Q: A methionine sits amid a run of lysines and arginines in this site. The target is a DUF4890 domain-containing protein from Flavobacterium, and the design is an 84-residue minibinder.

Target sequence: MRKLILAFALVMTTLTFAQERNQQREKLTAEQKTELQVKQMTLDLDLNEKQQKEVKTLLLEQTKKREAKTEALKAKREKGEKLTADEKYEMKNEQLDNRIEMKSKMKKILTPAQLEKWESKAENRKEKMQEKQTKREVRKQVKERKSN

Starting binder: SEMSADELEKIIYYIIKYSMDNLSDEATDAMNNAFDEYDDEVDESDPDDEEELEALEELLEEILSYLDEDDAEDAILYALYMID

Folding the sequences together gives this model.
């Protein structure tokens, strides 16, 4: 409990500095963010106009789902409630289900070549995250050995 | 009483994971690049605990700067729940 309060204070203070660093950054609507994402995907994958419209619809649907989940989390926080281990598992499971659904729908929109490129970029990001976990665990083991 | 480097690194990890799973690929790539730079610096300098915490605080500020306030608050909320 006390460590969580300290973490919250540190992270919120840091967010304030991050926003001041980018003091001129304008707040974008969900639709504007989605339009930029579609343009970036168009550059990356050479999407045609039909694909752009279909991807935009898919991304907006996912944004609505995410907003509902975030609202539920904020409500729990206002009540001072913690997530149980089962609720954390359910969140992880649901995120994977959403990724599976996203992949299934993208497979219907993209050509096989576009899909392979899109999946390759996603795999590279996953590998980078795994490397960070591995590096952190190695550092912890080295520090523990030096302390012992 | 102070937060450990391990706890702050976990928070950063979950912020980046939230971006990867829910937000823009561009922001996620920028965050991963910033984290790679942090990793390289730590491997080269072998910082003490205070230096490591300072470097992680700078990394946290940088990754949050790639998100607007709403997305950053959402990512922070997620991360705090995941480490709890």
């Amino acid at each position: 409990m006390r460590k969580l309060i300290l973490a919250f204070a540190l992270v919120m203070t840091t967010l304030t500095f991050a926003q001041e660093r980018n003091q001129q950054r304008e707040k974008l609507t969900a639709e504007q963010k989605t339009e930029l994402q579609v343009k970036q995907m168009t550059l990356d994958l050479d999407l045609n106009e039909k694909q752009q419209k279909e991807v935009k619809t898919l991304l907006l649907e996912q944004t609505k789902k995410r907003e509902a989940k975030t609202e539920a989390l904020k409500a729990k926080r206002e009540k001072g409630e913690k997530l149980t281990a089962d609720e954390k598992y359910e969140m992880k499971n649901e995120q994977l289900d959403n990724r599976i659904e996203m992949k299934s729908k993208m497979k219907k929109i993209l050509t096989p070549a576009q899909l392979e490129k899109w999946e390759s970029k996603a795999e590279n990001r996953k590998e980078k995250m795994q490397e960070k976990q591995t590096k952190r665990e190695v550092r912890k083991q080295v520090k523990e050995r030096k302390s012992n | 009483s102070e937060m450990s480097a391990d706890e702050l690194e976990k928070i950063i990890y979950y912020i980046i994971k939230y971006s990867m799973d829910n937000l823009s690929d561009e922001a996620t790539d920028a965050m991963n690049n910033a984290f790679d730079e942090y990793d390289d610096e730590v491997d080269e300098s072998d910082p003490d605990d205070e230096e490591e915490l300072e470097a992680l605080e700078e990394l946290l500020e940088e990754i949050l700067s790639y998100l607007d306030e709403d997305d950053a608050e959402d990512a922070i909320l997620y991360a705090l729940y995941m480490i709890d």

How do they meet?

A: The binder's first helix lies against that methionine, target Met129, while acidic binder side chains pair with the surrounding positive charges. The binder's third and fourth helices cover a hydrophobic stretch near the target's N-terminus. All structures and outcomes here are computed, so each verdict reflects a predicted interface rather than a measured affinity.

Q: Each variant is compared with the incumbent, the best design so far. What does M20K/T28R do?

A: It is predicted to be very harmful. Binder Met20, in the first helix, rests on target Arg125 and Met129, and binder Thr28, in the second, grazes that arginine. Neither replacement keeps a steady contact, and the binder shifts position. Adding positive charges beside an arginine while removing a nonpolar contact is a plausible cause.

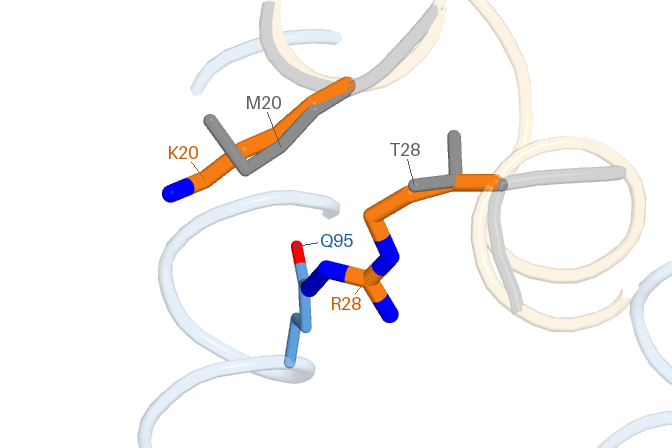
M20K/T28R near target Gln95, with the old binder overlaid on the new pose, old side chains in gray, new ones in orange and target residues in blue. In every panel, a dashed line is a polar contact in that particular model; the text counts only contacts that most of the models share.

Q: What about E9L/D71Y?

A: This variant badly underperforms in silico. Binder Leu9 still touches target Arg136 but cannot replace the glutamate's salt bridge to Arg139. Binder Tyr71, in the fourth helix, gives up a bridge to target Lys33 and only brushes Thr63. Either lost charge could matter.

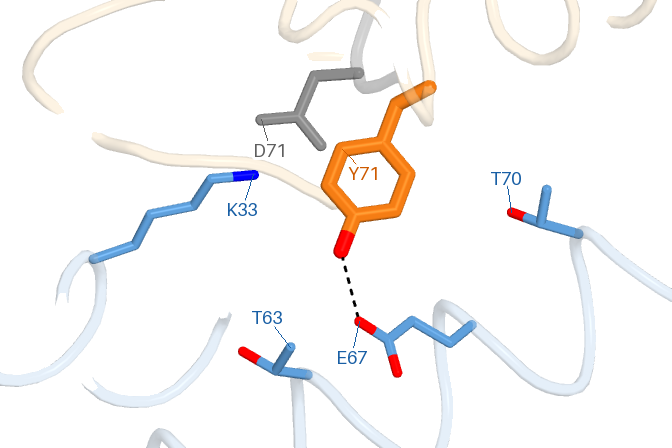
D71Y with target Lys33, Thr63, Glu67 and Thr70.

Q: How does D25G/D74F fare?

A: It is expected to reduce affinity sharply. The binder loses salt bridges from Asp25, in its second helix, to target Arg125 and from Asp74, in its fourth, to target Lys74. The new phenylalanine lies on target Thr70, as the aspartate does, so its ring seems to offer little in return.

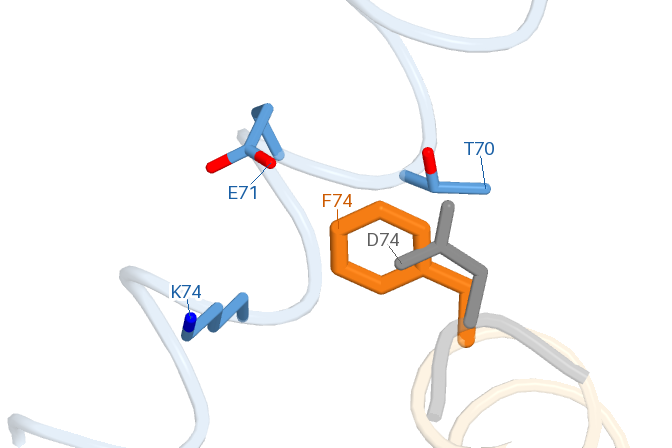
D74F with target Thr70, Glu71 and Lys74.

Q: And D6E/Y66F?

A: The pair is predicted to be harmless, with no gain, so the starting design stays. Binder Glu6, in the first helix, keeps the bridge to target Lys140 but drops the one to Arg136. Binder position 66, in the third helix, hardly reaches target Arg25, with or without its hydroxyl.

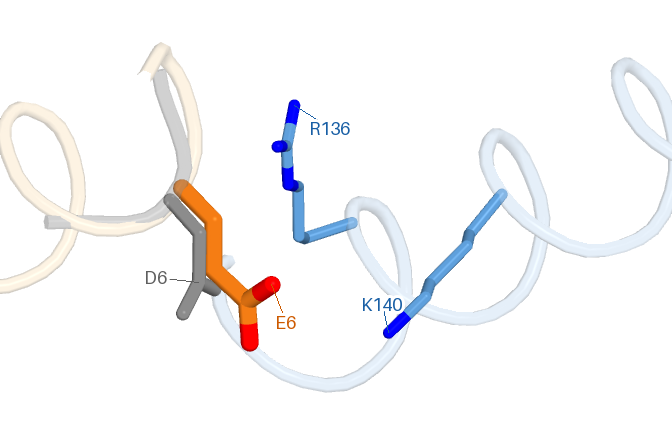
D6E with target Arg136 and Lys140.

Q: What happens with D25G/N32L?

A: It outperforms the start in silico and becomes the incumbent. Binder Asn32, in the second helix, touches target Lys128 and hydrogen-bonds to Lys132, whereas leucine nestles against target Arg125, Lys128 and Met129. Lysine and arginine have long hydrocarbon stems, which, with the methionine, probably make a good seat for leucine, though neither mutation is seen alone. Binder Gly25 again forfeits the bridge to target Arg125, while binder Thr28 settles against that arginine. D25G is therefore tolerable in this pairing, which casts suspicion on D74F in the earlier one.

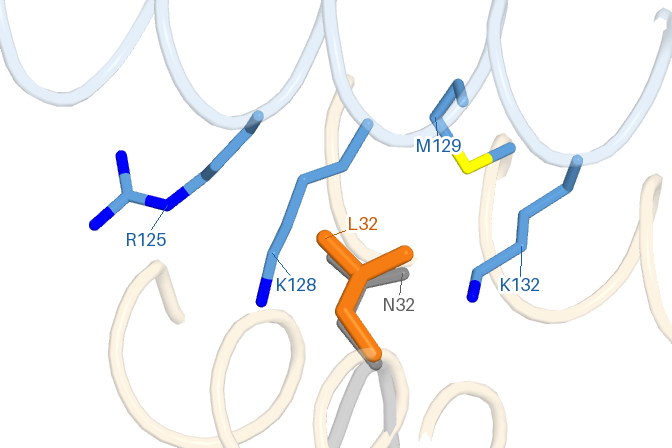
N32L with target Arg125, Lys128, Met129 and Lys132.

Q: On that background, what does E26Q/D71K do?

A: It is predicted to be harmful. Reversing the charge at binder position 71 removes the bridge to target Lys33 and puts a lysine against target Arg66, where repulsion is likely. Binder Gln26 also loosens a contact with target Gln40, so the blame may be shared.

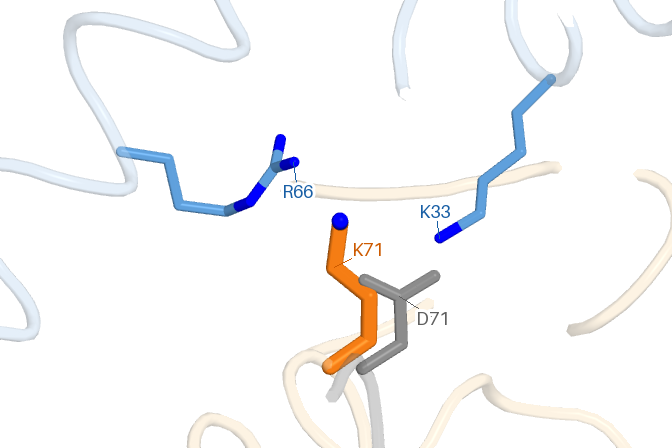
D71K with target Lys33 and Arg66.

Q: How about Y13S/N22K?

A: Affinity is expected to fall steeply. Binder Tyr13, in the first helix, covers target Met129 and Gln133, while the short serine barely reaches the target. Binder position 22 still meets target Arg66, but now carries a positive charge. Lost packing and repulsion are both plausible causes.

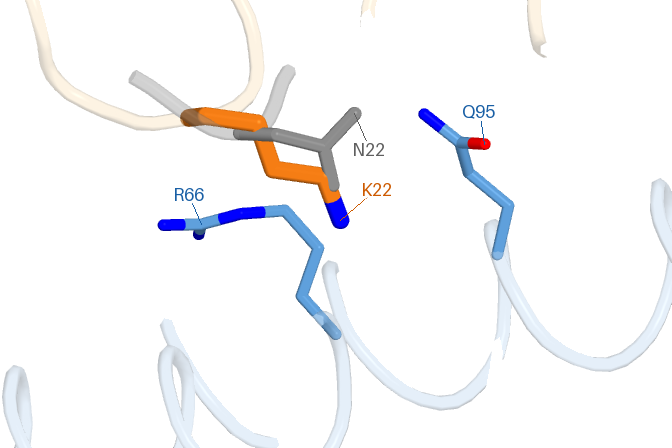
N22K with target Arg66 and Gln95.

Q: And Y13M/L67M?

A: This one performs on a par with the incumbent in silico and is not kept. Binder Met13 lies across target Met129, Lys132 and Gln133, suggesting that a long nonpolar chain can stand in for the ring. Binder position 67, in a loop, loses a backbone hydrogen bond to target Asn22 without evident cost.

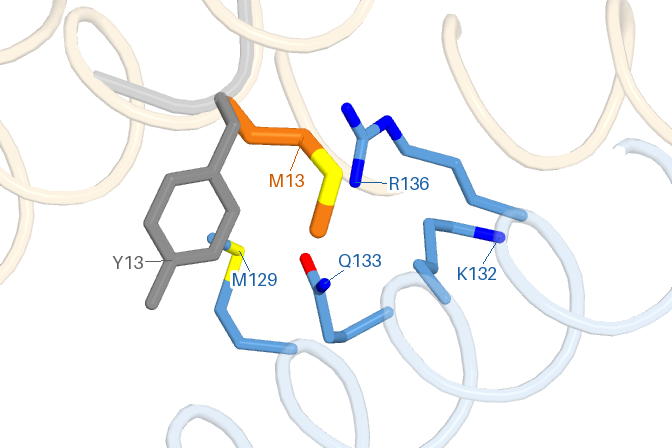
Y13M with target Met129, Lys132, Gln133 and Arg136.

Q: What comes of D6E/E73K?

A: Predicted affinity is essentially unchanged. The acid at binder position 6 switches its salt bridge from target Arg136 to Lys140, and binder Lys73 leans on target Leu15, which the glutamate scarcely reaches. Elsewhere, binder Asp21 loses its bridge to target Arg99, so gains and losses may cancel.

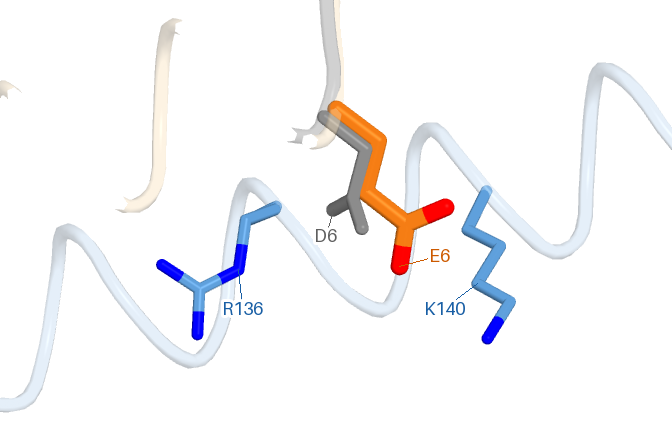
D6E beside target Arg136 and Lys140.

Q: What about S1L/E9K?

A: It is predicted to be harmless but no better. The binder's first residue leaves target Arg2 and only skims Leu6. Binder Lys9 stays on target Arg136 despite the like charge of Arg139 nearby. Position 9 apparently needs no acid, which points toward D71Y as the trouble in E9L/D71Y.

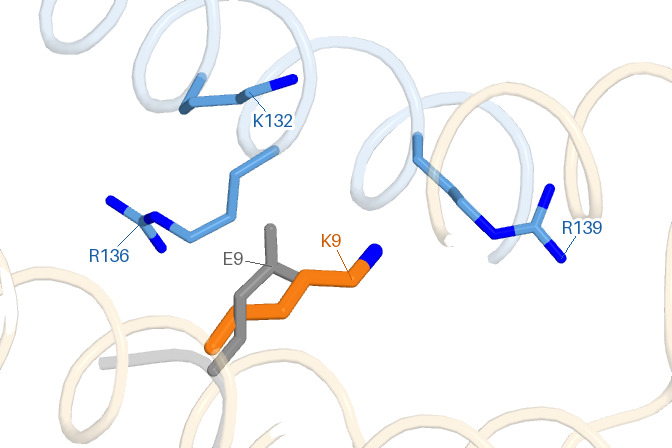
E9K with target Lys132, Arg136 and Arg139.

Q: How does F35V/E61D compare?

A: It ties with the incumbent in silico. Binder Val35, in the second helix, still reaches target Lys132. Binder Glu61, in the third, stretches along target Thr14, Phe17, Ala18 and Arg21; the shorter aspartate keeps the threonine contact and forms a salt bridge with the arginine, perhaps offsetting the lost packing.

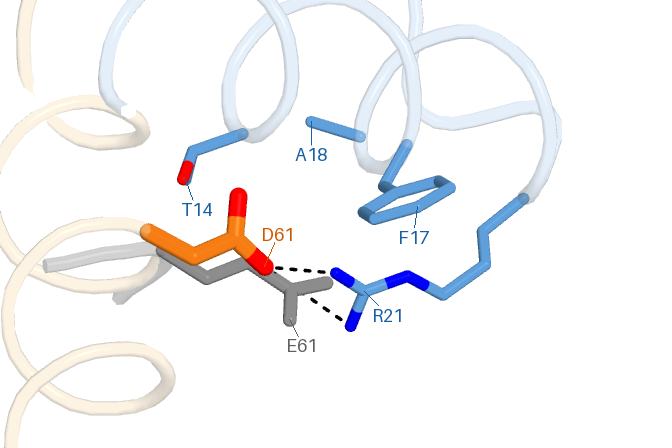
E61D with target Thr14, Phe17, Ala18 and Arg21.

Q: And F35L/Y81E?

A: This variant underperforms in silico. Binder Tyr81, late in the fourth helix, sits against target Leu73, Lys82 and Leu83 and hydrogen-bonds to the target backbone. Glutamate gains a bridge to target Arg77 but, of the old contacts, keeps only Leu83. A charge may be ill suited beside these leucines, although binder Leu35, still on target Lys132, cannot be cleared.

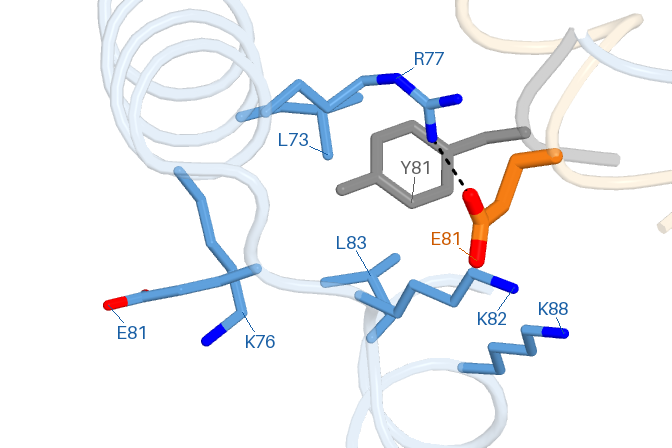
Y81E with target Leu73, Arg77, Lys82 and Leu83.

Q: What is the effect of D6N/E52Y?

A: These mutations are predicted to be harmless, and the incumbent stays. Binder Asn6 replaces the aspartate's salt bridge to target Arg136 with hydrogen bonds to that arginine and Lys140, so a neutral polar group seems to serve here. Binder Tyr52, in the third helix, loses the glutamate's bridge to target Lys143 and only grazes it. Evidently not every salt bridge carries the same weight.

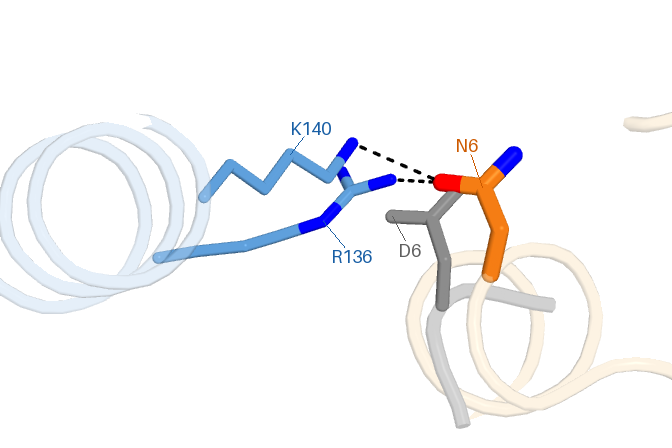
D6N with target Arg136 and Lys140.

Q: What does F35Q/Y81S do?

A: It is expected to leave affinity about where it is. Binder Gln35 maintains the contact with target Lys132, and binder Ser81 touches target Leu73 and Leu83. Neither aromatic ring seems essential, nor do the tyrosine's hydrogen bonds. That suggests the difficulty with binder Glu81 lies in its charge or its loss of target Leu73.

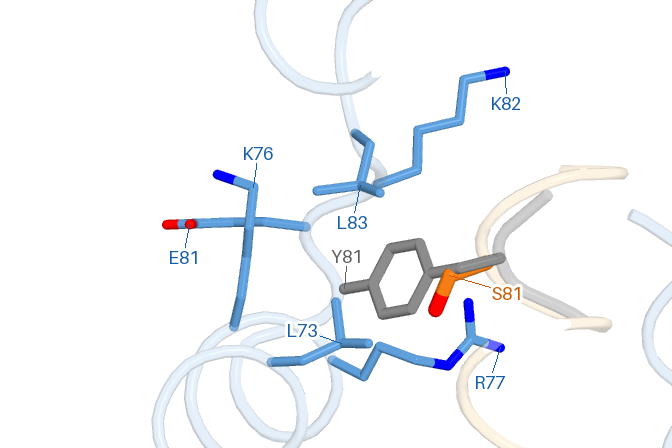
Y81S with target Leu73, Arg77, Lys82 and Leu83.

Q: How does Y13F/D39N fare?

A: The variant matches the incumbent in silico and is not carried forward. Binder Phe13 keeps the contact with target Gln133 and trades Met129 for Lys132, so the hydroxyl looks dispensable, as it does with methionine. Binder Asn39, in the second helix, gives up salt bridges to target Lys132 and Arg139. It still lies against target Lys135 and hydrogen-bonds to the arginine, which may make up the difference.

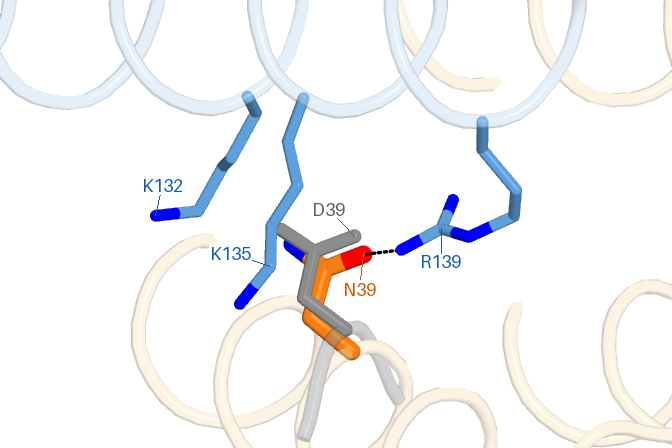
D39N with target Lys132, Lys135 and Arg139.

Q: And A5P/A72Y?

A: This pair is expected to reduce affinity. Binder position 5 only skims target Lys143 either way, and binder Tyr72 finds no lasting partner where alanine just brushes target Leu15. These direct contacts explain little. Proline may disturb the start of the first helix, or the bulky tyrosine may unsettle the fourth, where nearby binder Asp74 loses its bridge to target Lys74.

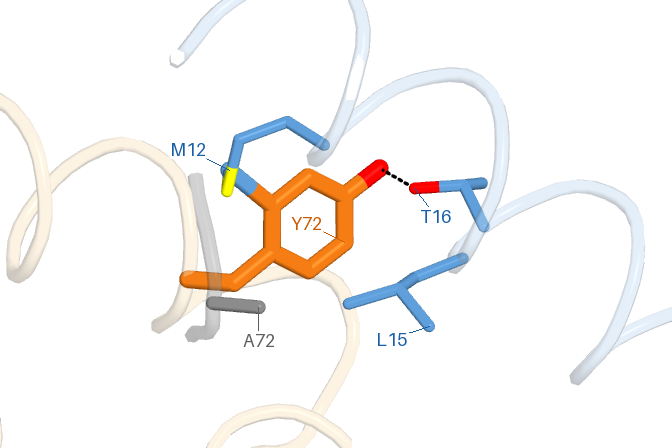
A72Y with target Met12, Leu15 and Thr16.

Q: What comes of Y38F/Y81V?

A: It is predicted to be helpful, and both mutations join the incumbent. Binder Tyr38, in the second helix, hardly meets target Arg139, whereas phenylalanine lies against it. Binder Val81 gives up the tyrosine's hydrogen bonds but fits among target Leu73, Arg77 and Leu83, and its backbone hydrogen-bonds to target Lys88. A compact nonpolar side chain plausibly suits those leucines better than serine or glutamate does. The mutations arrive together, however, so the gain could come from either.

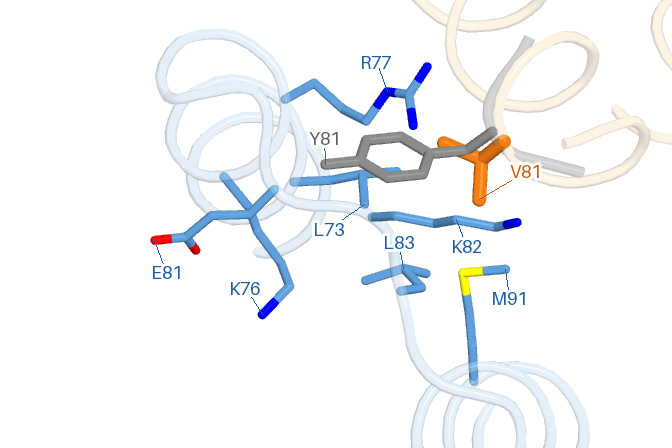
Y81V with target Leu73, Arg77, Leu83 and Met91.

Q: From there, what does K10D/K17D do?

A: It makes no real difference to predicted affinity and is not kept. In the first helix, binder Asp10 forms a salt bridge with target Arg136, which the lysine simply rests against, and binder Asp17 removes a like-charge pairing with target Arg99. Both changes look favorable locally, but binder Asp39 loses its bridges to target Lys135 and Arg139, perhaps cancelling the benefit.

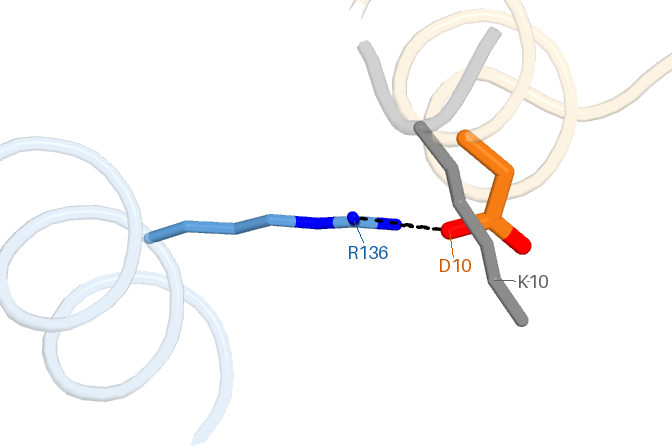
K10D with target Arg136.

Q: Which design is best overall?

A: The one carrying D25G/N32L/Y38F/Y81V, which far outperforms the start in silico and has a confidently predicted interface.

Final binder: SEMSADELEKIIYYIIKYSMDNLSGEATDAMLNAFDEFDDEVDESDPDDEEELEALEELLEEILSYLDEDDAEDAILYALVMID

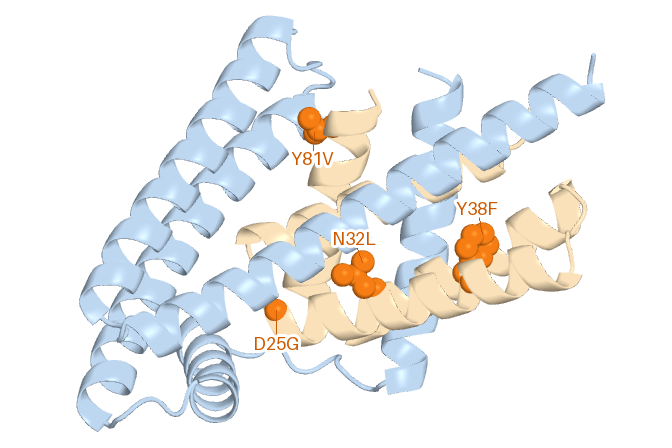
The whole final complex, with the target in pale blue, the binder in pale orange and the side chains that differ from the start as orange spheres.

Q: What does this target want from a binder?

A: The predictions favor nonpolar packing bordered by acids. Binder Ile11, Leu60, Leu64, Ile76 and Leu80 cover the target's hydrophobic N-terminal helix, though no variant tests them. Around target Arg125, Lys128 and Met129, the favored binder has Met20, Leu32 and a large side chain at position 13, where tyrosine, phenylalanine and methionine all serve. It also sets Phe38 against target Arg139 and a small nonpolar residue at position 81 against target Leu73 and Leu83.

Among the acids, binder Asp71 and Asp74, facing target Lys33 and Lys74, look most worth keeping, while binder positions 6, 9, 39 and 52 tolerate losing theirs. The predictions argue against new positive charges facing target Arg66 or Arg125, a glutamate at binder position 81, and proline at position 5 combined with bulk at 72. Since every mutation comes paired with another, each of these preferences remains an inference.